# Reading the interface of a minibinder for a putative adenine methylase

The binder covers a surface of a putative adenine methylase made up of helices and neighboring strand and loop residues. All structures and binding outcomes here come from computation, and none has been measured.

Target sequence: MSGKYRLIYADPPWSYRDKANDGSRGACHKYPVMTLQDICRLPVWSLADPESCLLAMWWVPTQPMEALKVVEAWGFRLMTMKGFTWHKTNRRKGNSAIGMGHMTRANSEDCLFAVKGRLPERMDASICQHVSAPRMEHSAKPQIIRDSLVRLIGDVPRIELFARTADQGWDSWGNELDTSVHLASGEFYPVNKRSAA

Starting binder, 90 residues: DDVDVELRLSPYTQPSDPPYTDAQLELAARKLRRIARKRGFDRVRGNIIDFDDGSFFVTAILTDTDTGETLEAAVFIPVTVTQADLDAAA

Predicted complex (target, then binder):
């Protein structure tokens, strides 16, 4: 284990409230990977440097109270529900990528900021909240956000939770491991070690 | 008791319905006191995070009131608490 992290980046698998066999033709996928209890019980608090740690966590606007419960359970205090807003674009045309939504059409996703200990020093004052970037594979969040977080906080010990892939300079832990049992055991093991500079 | 424990609901949660049982609250207090005693802390302030099935999580700040030093702890409390659970946490 590589010690305490100053930056934690997470994309929890927010569960649907509907039951699994409602996966009839139509829109929704419906497979809850983890319950809110499972996410909250992850020992993320033990990963965070108690002196100063930024949490950047994706959330969904249909489950805002659940996101706040996770922030608190992990031992963080909310700074803002909108640290980044990702305006999703189509790769070829660059126009807005329009989804279903509720009353209005969905074309963005939001990443909150929360803090443990002291607020980190901002190393780059030019980073904007609103980020336009193309959709990639299903559910992949844009690389520019990881890069922006590093510019914002600096080259600090950092981990991505629920990671789909390894990224240079980040430790990783992800449900791509297909091992919710590891989470139930209360152990965190990085998927890979951070590379030397 | 030598460890002062106070639990409150997180501002992001609603009270359980039905309310948490005396056994659940006692188990939470026992688990947190045990951690506090082992580490030399005399005050615990915890927030209850409800899970809609009647179980809950407590996130707590333990304080040594003489020095101001703090430690974080967390405990999970199931829906059903047995006397064996309570005894094991004593």
């Amino acid at each position: 284990m590589s010690g305490k992290y100053r930056l934690i980046y997470a994309d929890p698998p927010w569960s649907y409230r509907d039951k699994a066999n409602d996966g009839s033709r139509g829109a929704c996928h419906k497979y809850p990977v983890m319950t809110l209890q499972d996410i909250c019980r992850l020992p993320v608090w033990s990963l965070a440097d108690p002196e100063s740690c930024l949490l950047a966590m994706w959330w969904v606007p249909t489950q805002p109270m659940e996101a706040l419960k996770v922030v608190e359970a992990w031992g963080f205090r909310l700074m803002t529900m909108k640290g980044f807003t990702w305006h999703k674009t189509n790769r070829r045309k660059g126009n807005s990528a329009i989804g279903m939504g509720h009353m209005t059409r969905a074309n963005s996703e939001d990443c909150l900021f929360a803090v443990k200990g002291r607020l980190p020093e901002r190393m780059d004052a030019s980073i904007c909240q609103h980020v336009s970037a193309p959709r990639m594979e299903h559910s992949a969040k844009p690389q520019i956000i990881r890069d922006s977080l590093v510019r914002l906080i600096g080259d600090v010990p950092r981990i991505e939770l629920f990671a789909r892939t390894a990224d240079q300079g980040w430790d990783s832990w992800g449900n791509e491991l297909d091992t919710s049992v590891h989470l139930a055991s209360g152990e965190f093991y990085p998927v890979n070690k951070r590379s030397a500079a | 008791d030598d460890v002062d424990v106070e639990l409150r609901l997180s501002p992001y949660t609603q009270p359980s319905d039905p309310p948490y049982t005396d056994a659940q609250l006692e188990l939470a207090a026992r688990k947190l006191r045990r951690i506090a005693r082992k580490r030399g802390f005399d005050r615990v302030r915890g927030n209850i995070i409800d899970f809609d099935d009647g179980s809950f999580f407590v996130t707590a700040i333990l304080t040594d009131t003489d020095t101001g030093e703090t430690l974080e702890a967390a405990v999970f409390i199931p829906v059903t608490v047995t006397q064996a659970d309570l005894d094991a946490a004593a």

Each variant is built on the running best, initially the starting binder, and compared with it. Substitutions always refer to the binder.

## F51R and F76G

Binder F51, in strand 2, rests on target Q37 and C40, and binder F76, in strand 4, on target Q37 and R41. Where does the F51R/F76G variant stand in predicted binding?

Result: Far behind the running best. It has no reliable bound structure, probably because this helical patch loses both aromatic rings.

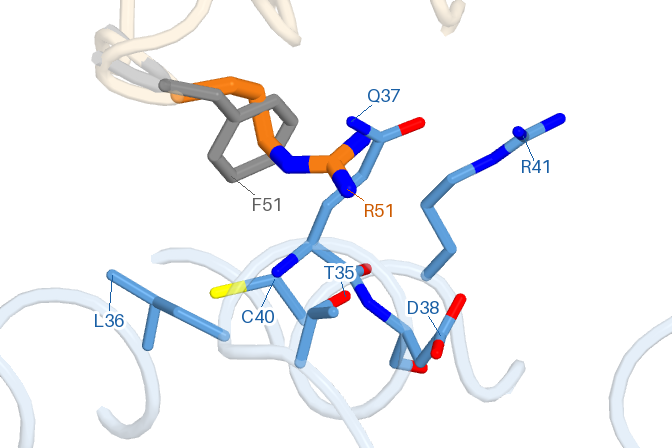
F51R, overlaid on the earlier pose near target Q37 and C40, with the old side chain gray, the new one orange and target residues blue. The close-ups each come from a single predicted structure, whose polar contacts are dashed; the text follows the consensus of the predictions, so the two can differ.

## P11K and F51Y

Binder loop residue P11 grazes target E72, while F51 lies against target Q37 and C40. Do P11K and F51Y reduce predicted affinity?

Result: Yes, sharply, and the binder cannot be placed with confidence. Tyrosine's hydroxyl may fit poorly, or the loop may need proline's rigidity.

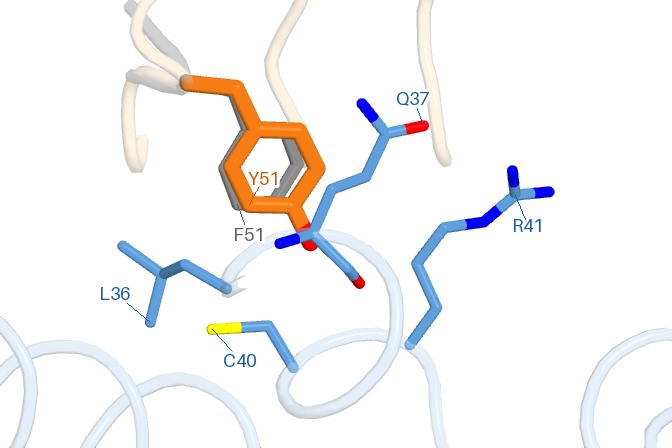
F51Y, overlaid on the earlier pose near target L36, Q37, C40 and R41.

## R39H and A74G

Binder R39, in helix 1, has no lasting target contact, and A74, in strand 4, brushes target W45. Is the R39H/A74G variant expected to bind more tightly or more loosely?

Result: Much more tightly, and it becomes the running best. H39 meets target P190, and G74 skims target E187 and F188. Binder K31 gains a salt bridge to target E187 and binder I35 settles on target Y189 and P190, although binder S55 and T59 lose contacts. Together, the substitutions seem to bring helix 1 against the target's C-terminal loop.

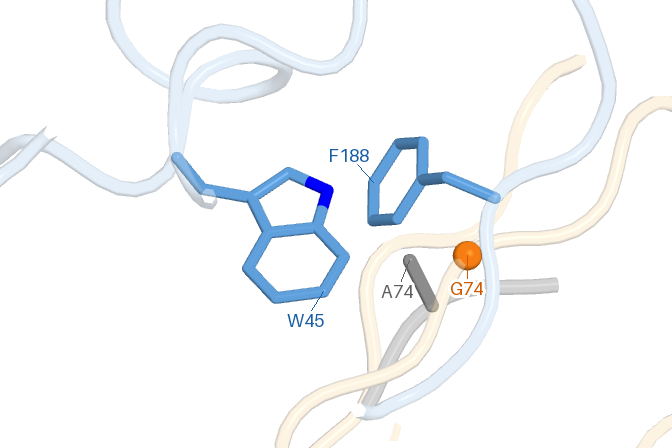
A74G beside target W45 and F188.

## S10D and L71F

Binder S10, in a loop, hydrogen-bonds to target E72, and L71, in strand 4, touches target P190. Where do predictions place the S10D/L71F variant?

Result: Behind the running best. D10 trades the hydrogen bond for a salt bridge to target K69, and F71 spreads over target W45, Y189, P190 and K193. These added contacts do not explain the decline.

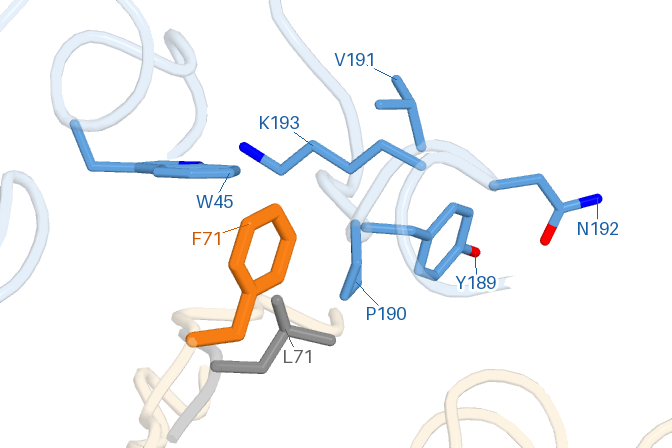
L71F among target W45, Y189, P190 and K193.

## F51E and F76Q

Binder F51 now covers target L36, Q37 and C40, and F76 covers target Q37 and R41. Do F51E and F76Q lower computed affinity?

Result: Yes, greatly. No dependable complex emerges, suggesting that flexible polar side chains cannot replace the rings' packing.

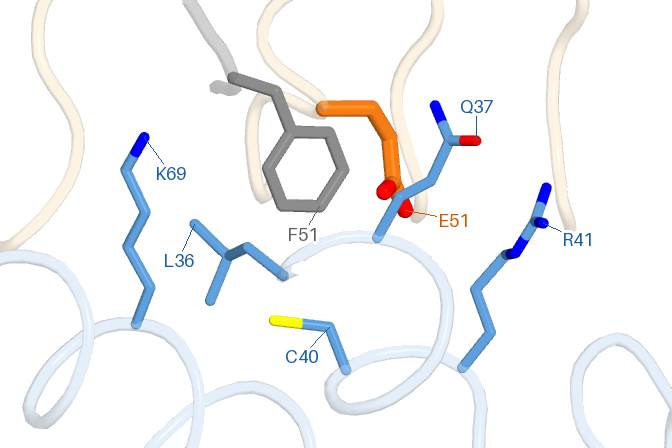
F51E near target L36, Q37 and C40.

## N47S and L71N

Binder N47, in strand 2, hydrogen-bonds to target E72, while L71 rests on target P190. Is modelled binding tighter or looser with N47S and L71N?

Result: Tighter, and both substitutions carry forward. S47 keeps the hydrogen bond, while N71 retains the packing and bonds to the backbone of target V191. Binder Y12 reaches target M65, and binder S55 and T59 regain their contacts. The shorter serine may let the sheet settle closer, though neither substitution is tested alone.

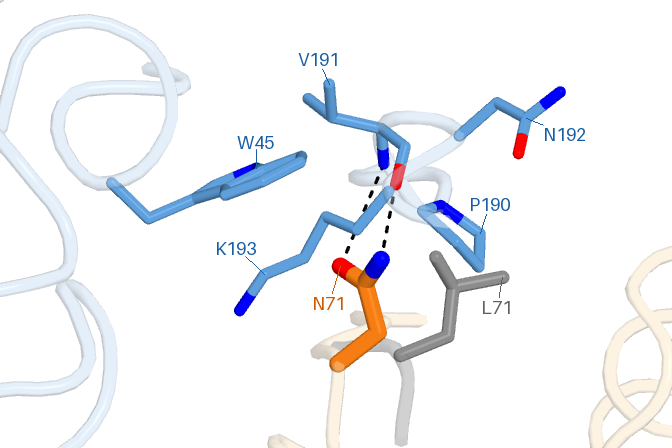
L71N beside target P190, V191 and N192.

## S47N and N71D

Binder S47 bonds to target E72, and N71 engages target P190 and V191. How does the S47N/N71D variant rank in predicted binding?

Result: Below the running best. N47 and D71 preserve those contacts, and D71 adds a hydrogen bond to the backbone of target N192, so the contacts leave the loss unexplained.

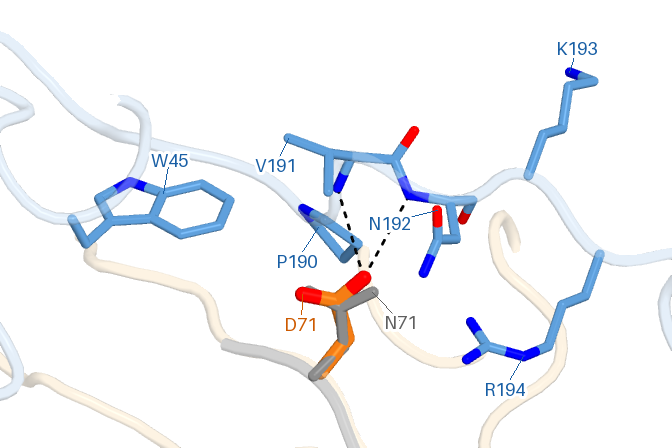
N71D along target P190, V191 and N192.

## I35Q and T59H

Binder I35, in helix 1, lies on target Y189 and P190, and T59, in strand 3, on target E72 and A73. Do I35Q and T59H reduce expected affinity?

Result: No, they raise it, and this variant becomes the running best. Q35 has no stable partner here, but H59 spans target W45, A73 and G75, and binder F57 also reaches W45. Ring packing around this tryptophan plausibly outweighs the contacts lost elsewhere.

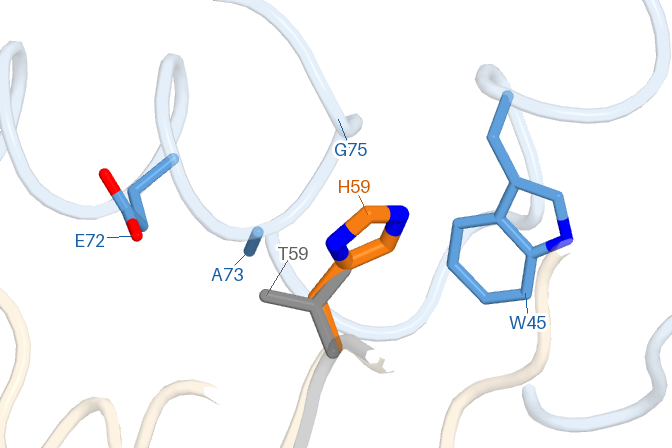
T59H with target W45, E72, A73 and G75.

## F51M and G74S

Binder F51 sits on target L36, Q37 and C40, while G74 only brushes target W45 and F188. Is the F51M/G74S variant predicted to hold more tightly or more loosely?

Result: More loosely. M51 keeps the same partners and S74 forms a backbone hydrogen bond with target F188, but binder F57 leaves target W45. Methionine may pack less well than a flat ring, or serine may shift the sheet.

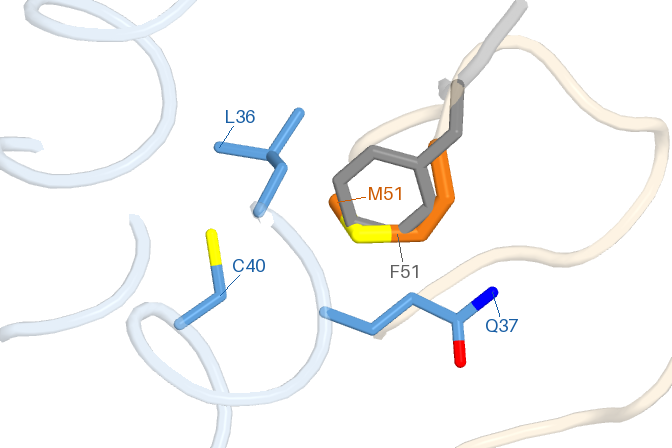
F51M against target L36, Q37 and C40.

## I49M and G74I

Binder I49, in strand 2, contacts target K69, E72 and A73, and G74 lies near target W45 and F188. Where does the I49M/G74I variant fall in computed binding?

Result: Behind the running best. M49 loses target A73, which I74 now touches. Binder S47 loses its bond to target E72, and binder F57 moves off target R41. The added bulk at position 74 may displace the sheet.

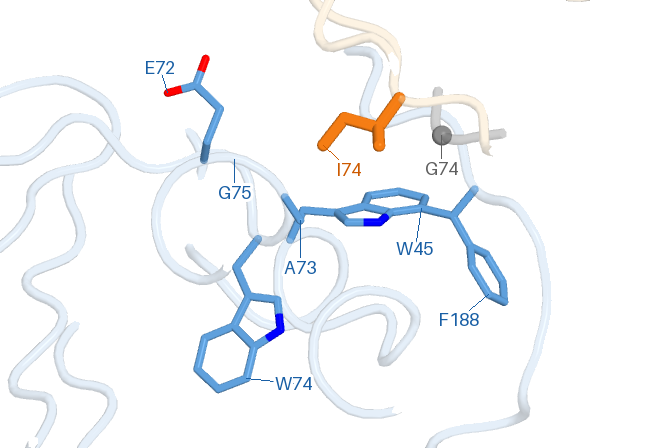
G74I near target W45, A73 and F188.

## E72F and F76M

The binder's own E72, in strand 4, touches target W45 and forms a salt bridge with target K116. Binder F76 covers target Q37 and R41. Do E72F and F76M weaken predicted binding?

Result: Yes, they do. F72 contacts target W45 and F188 but cannot form the salt bridge. M76 keeps target R41 and gains a backbone bond to target E187 but loses Q37. Either loss could outweigh the new contacts.

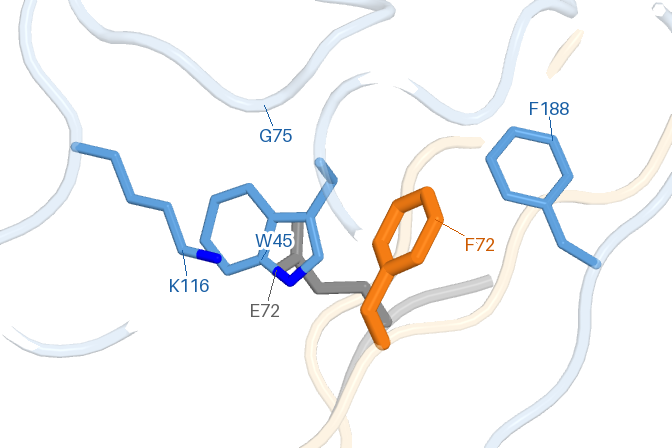
Binder E72F with target W45, K116 and F188.

## R8E and Q14S

Binder R8, in strand 1, has no regular target partner, and loop residue Q14 touches target M65. Is the R8E/Q14S variant expected to bind more tightly or more loosely?

Result: Neither; predicted binding is about the same, and the running best stays. Neither new side chain holds a contact, while binder G74 and F76 gain backbone bonds to the target. The packing of Q14 appears dispensable.

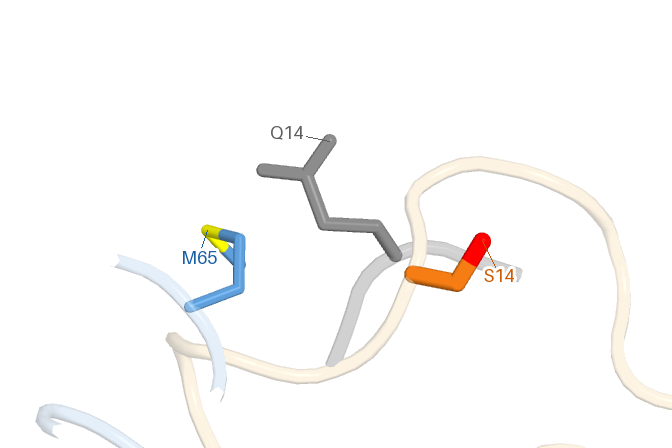
Q14S beside target M65.

## S47Y and F76N

Binder S47 touches and hydrogen-bonds to target E72, and F76 rests on target Q37 and R41. Where does the S47Y/F76N variant stand in modelled binding?

Result: It trails the running best. Y47 finds no lasting partner, and N76 keeps only target R41. Tyrosine may be too large for its site, or asparagine too small and polar to replace a ring.

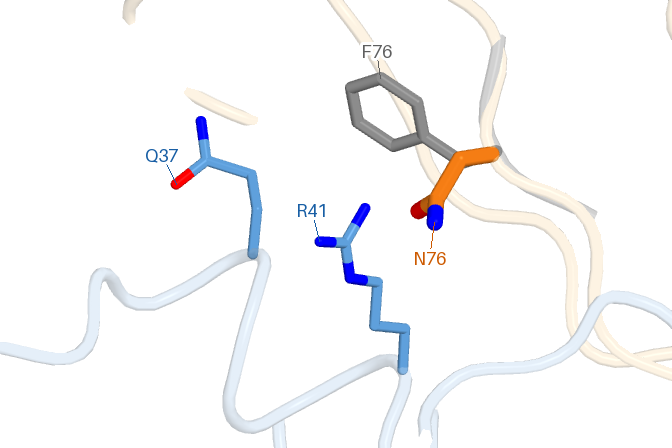
F76N with target Q37 and R41.

## F57V and H59I

In binder strand 3, F57 covers target R41, W45 and A73, and H59 covers target W45, A73 and G75. Do F57V and H59I reduce predicted affinity?

Result: Yes, by a wide margin. V57 retains only target R41, I59 shifts to target E72 and F188, and binder F76 loses target Q37. Branched aliphatic side chains probably cannot cover target W45 and A73 as the rings do.

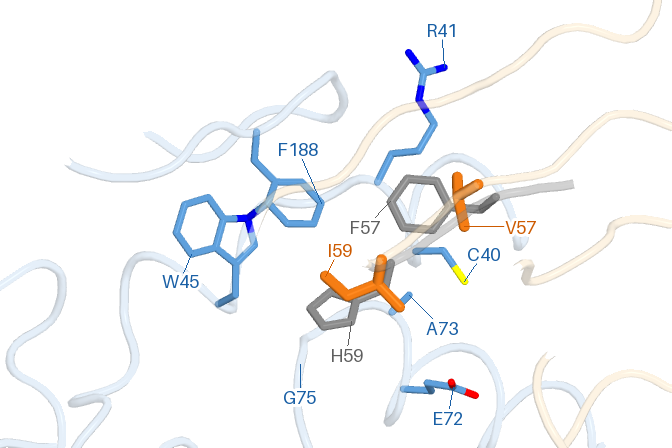
F57V and H59I near target R41, W45, E72, A73 and F188.

## D50P

Binder D50, in strand 2, holds target K69 through a backbone hydrogen bond and a salt bridge. Does D50P make computed binding tighter or looser?

Result: Tighter, and the substitution carries forward. P50 keeps the backbone bond, while binder D17 takes over the salt bridge. Proline may hold the backbone in a shape suited to binding.

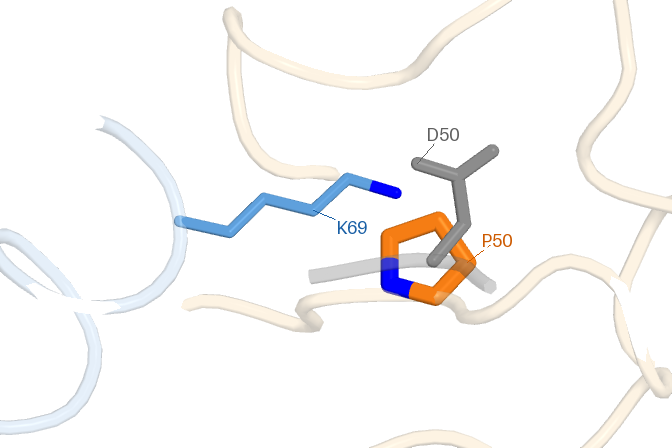
D50P beside target K69.

## T67S and N71E

Binder loop residue T67 grazes target R194. Binder N71 lies along target P190, V191 and N192, bonding to the backbone of the latter two. Where do predictions put the T67S/N71E variant?

Result: About level with the running best, which is retained. S67 has no persistent contact, E71 touches only target N192, and binder E69 loses its salt bridge to target R194. These polar bonds may contribute little, perhaps because water competes for them.

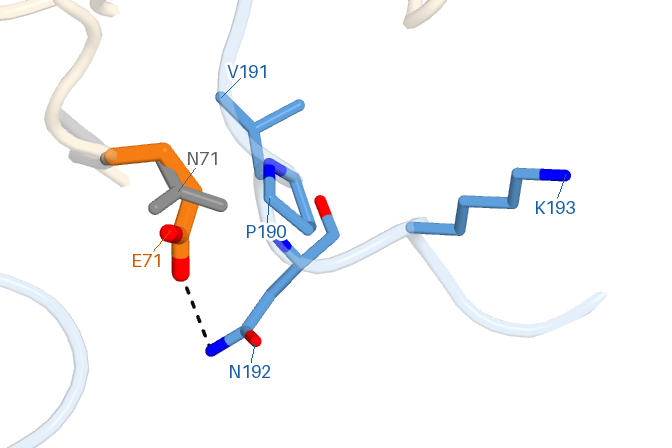
N71E along target P190, V191, N192 and K193.

## The overall best design

The best design carries R39H, A74G, N47S, L71N, I35Q, T59H and D50P, and is predicted to bind far better than the start.

Its sequence: DDVDVELRLSPYTQPSDPPYTDAQLELAARKLRRQARKHGFDRVRGSIIPFDDGSFFVHAILTDTDTGETNEAGVFIPVTVTQADLDAAA

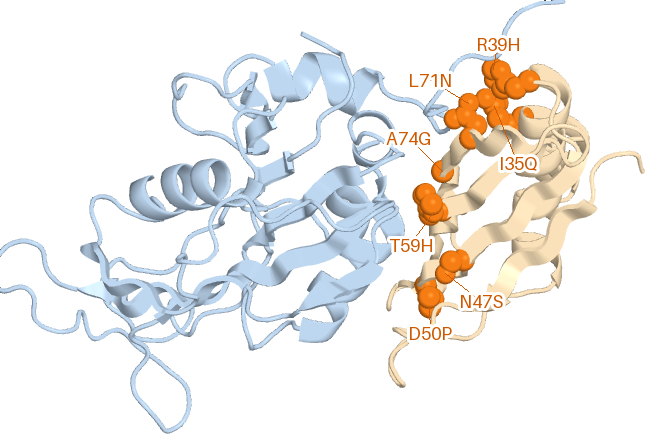
The whole complex, with the target pale blue, the binder pale orange and side chains that differ from the start as orange spheres.

## What this target wants from a binder

The predictions favor a sheet that lays rings on the target's helices: binder F51 and F76 around target Q37, and binder F57 and H59 over target W45 and A73. They also favor compact residues nearby, with binder I49 on target A73, binder S47 bonding to target E72, proline at binder position 50 and glycine at 74.

Around this core, the favored design pairs binder D17, K31 and E72 with target K69, E187 and K116, respectively, and sets binder H39 on target P190. Binder position 71 appears to accept either asparagine or glutamate.

The predictions disfavor replacing the rings with charged, polar or aliphatic side chains, placing even tyrosine at binder position 51, and adding bulk at binder positions 47 or 74. Only D50P is tested alone, so the other preferences are inferred from paired substitutions and modelled contacts.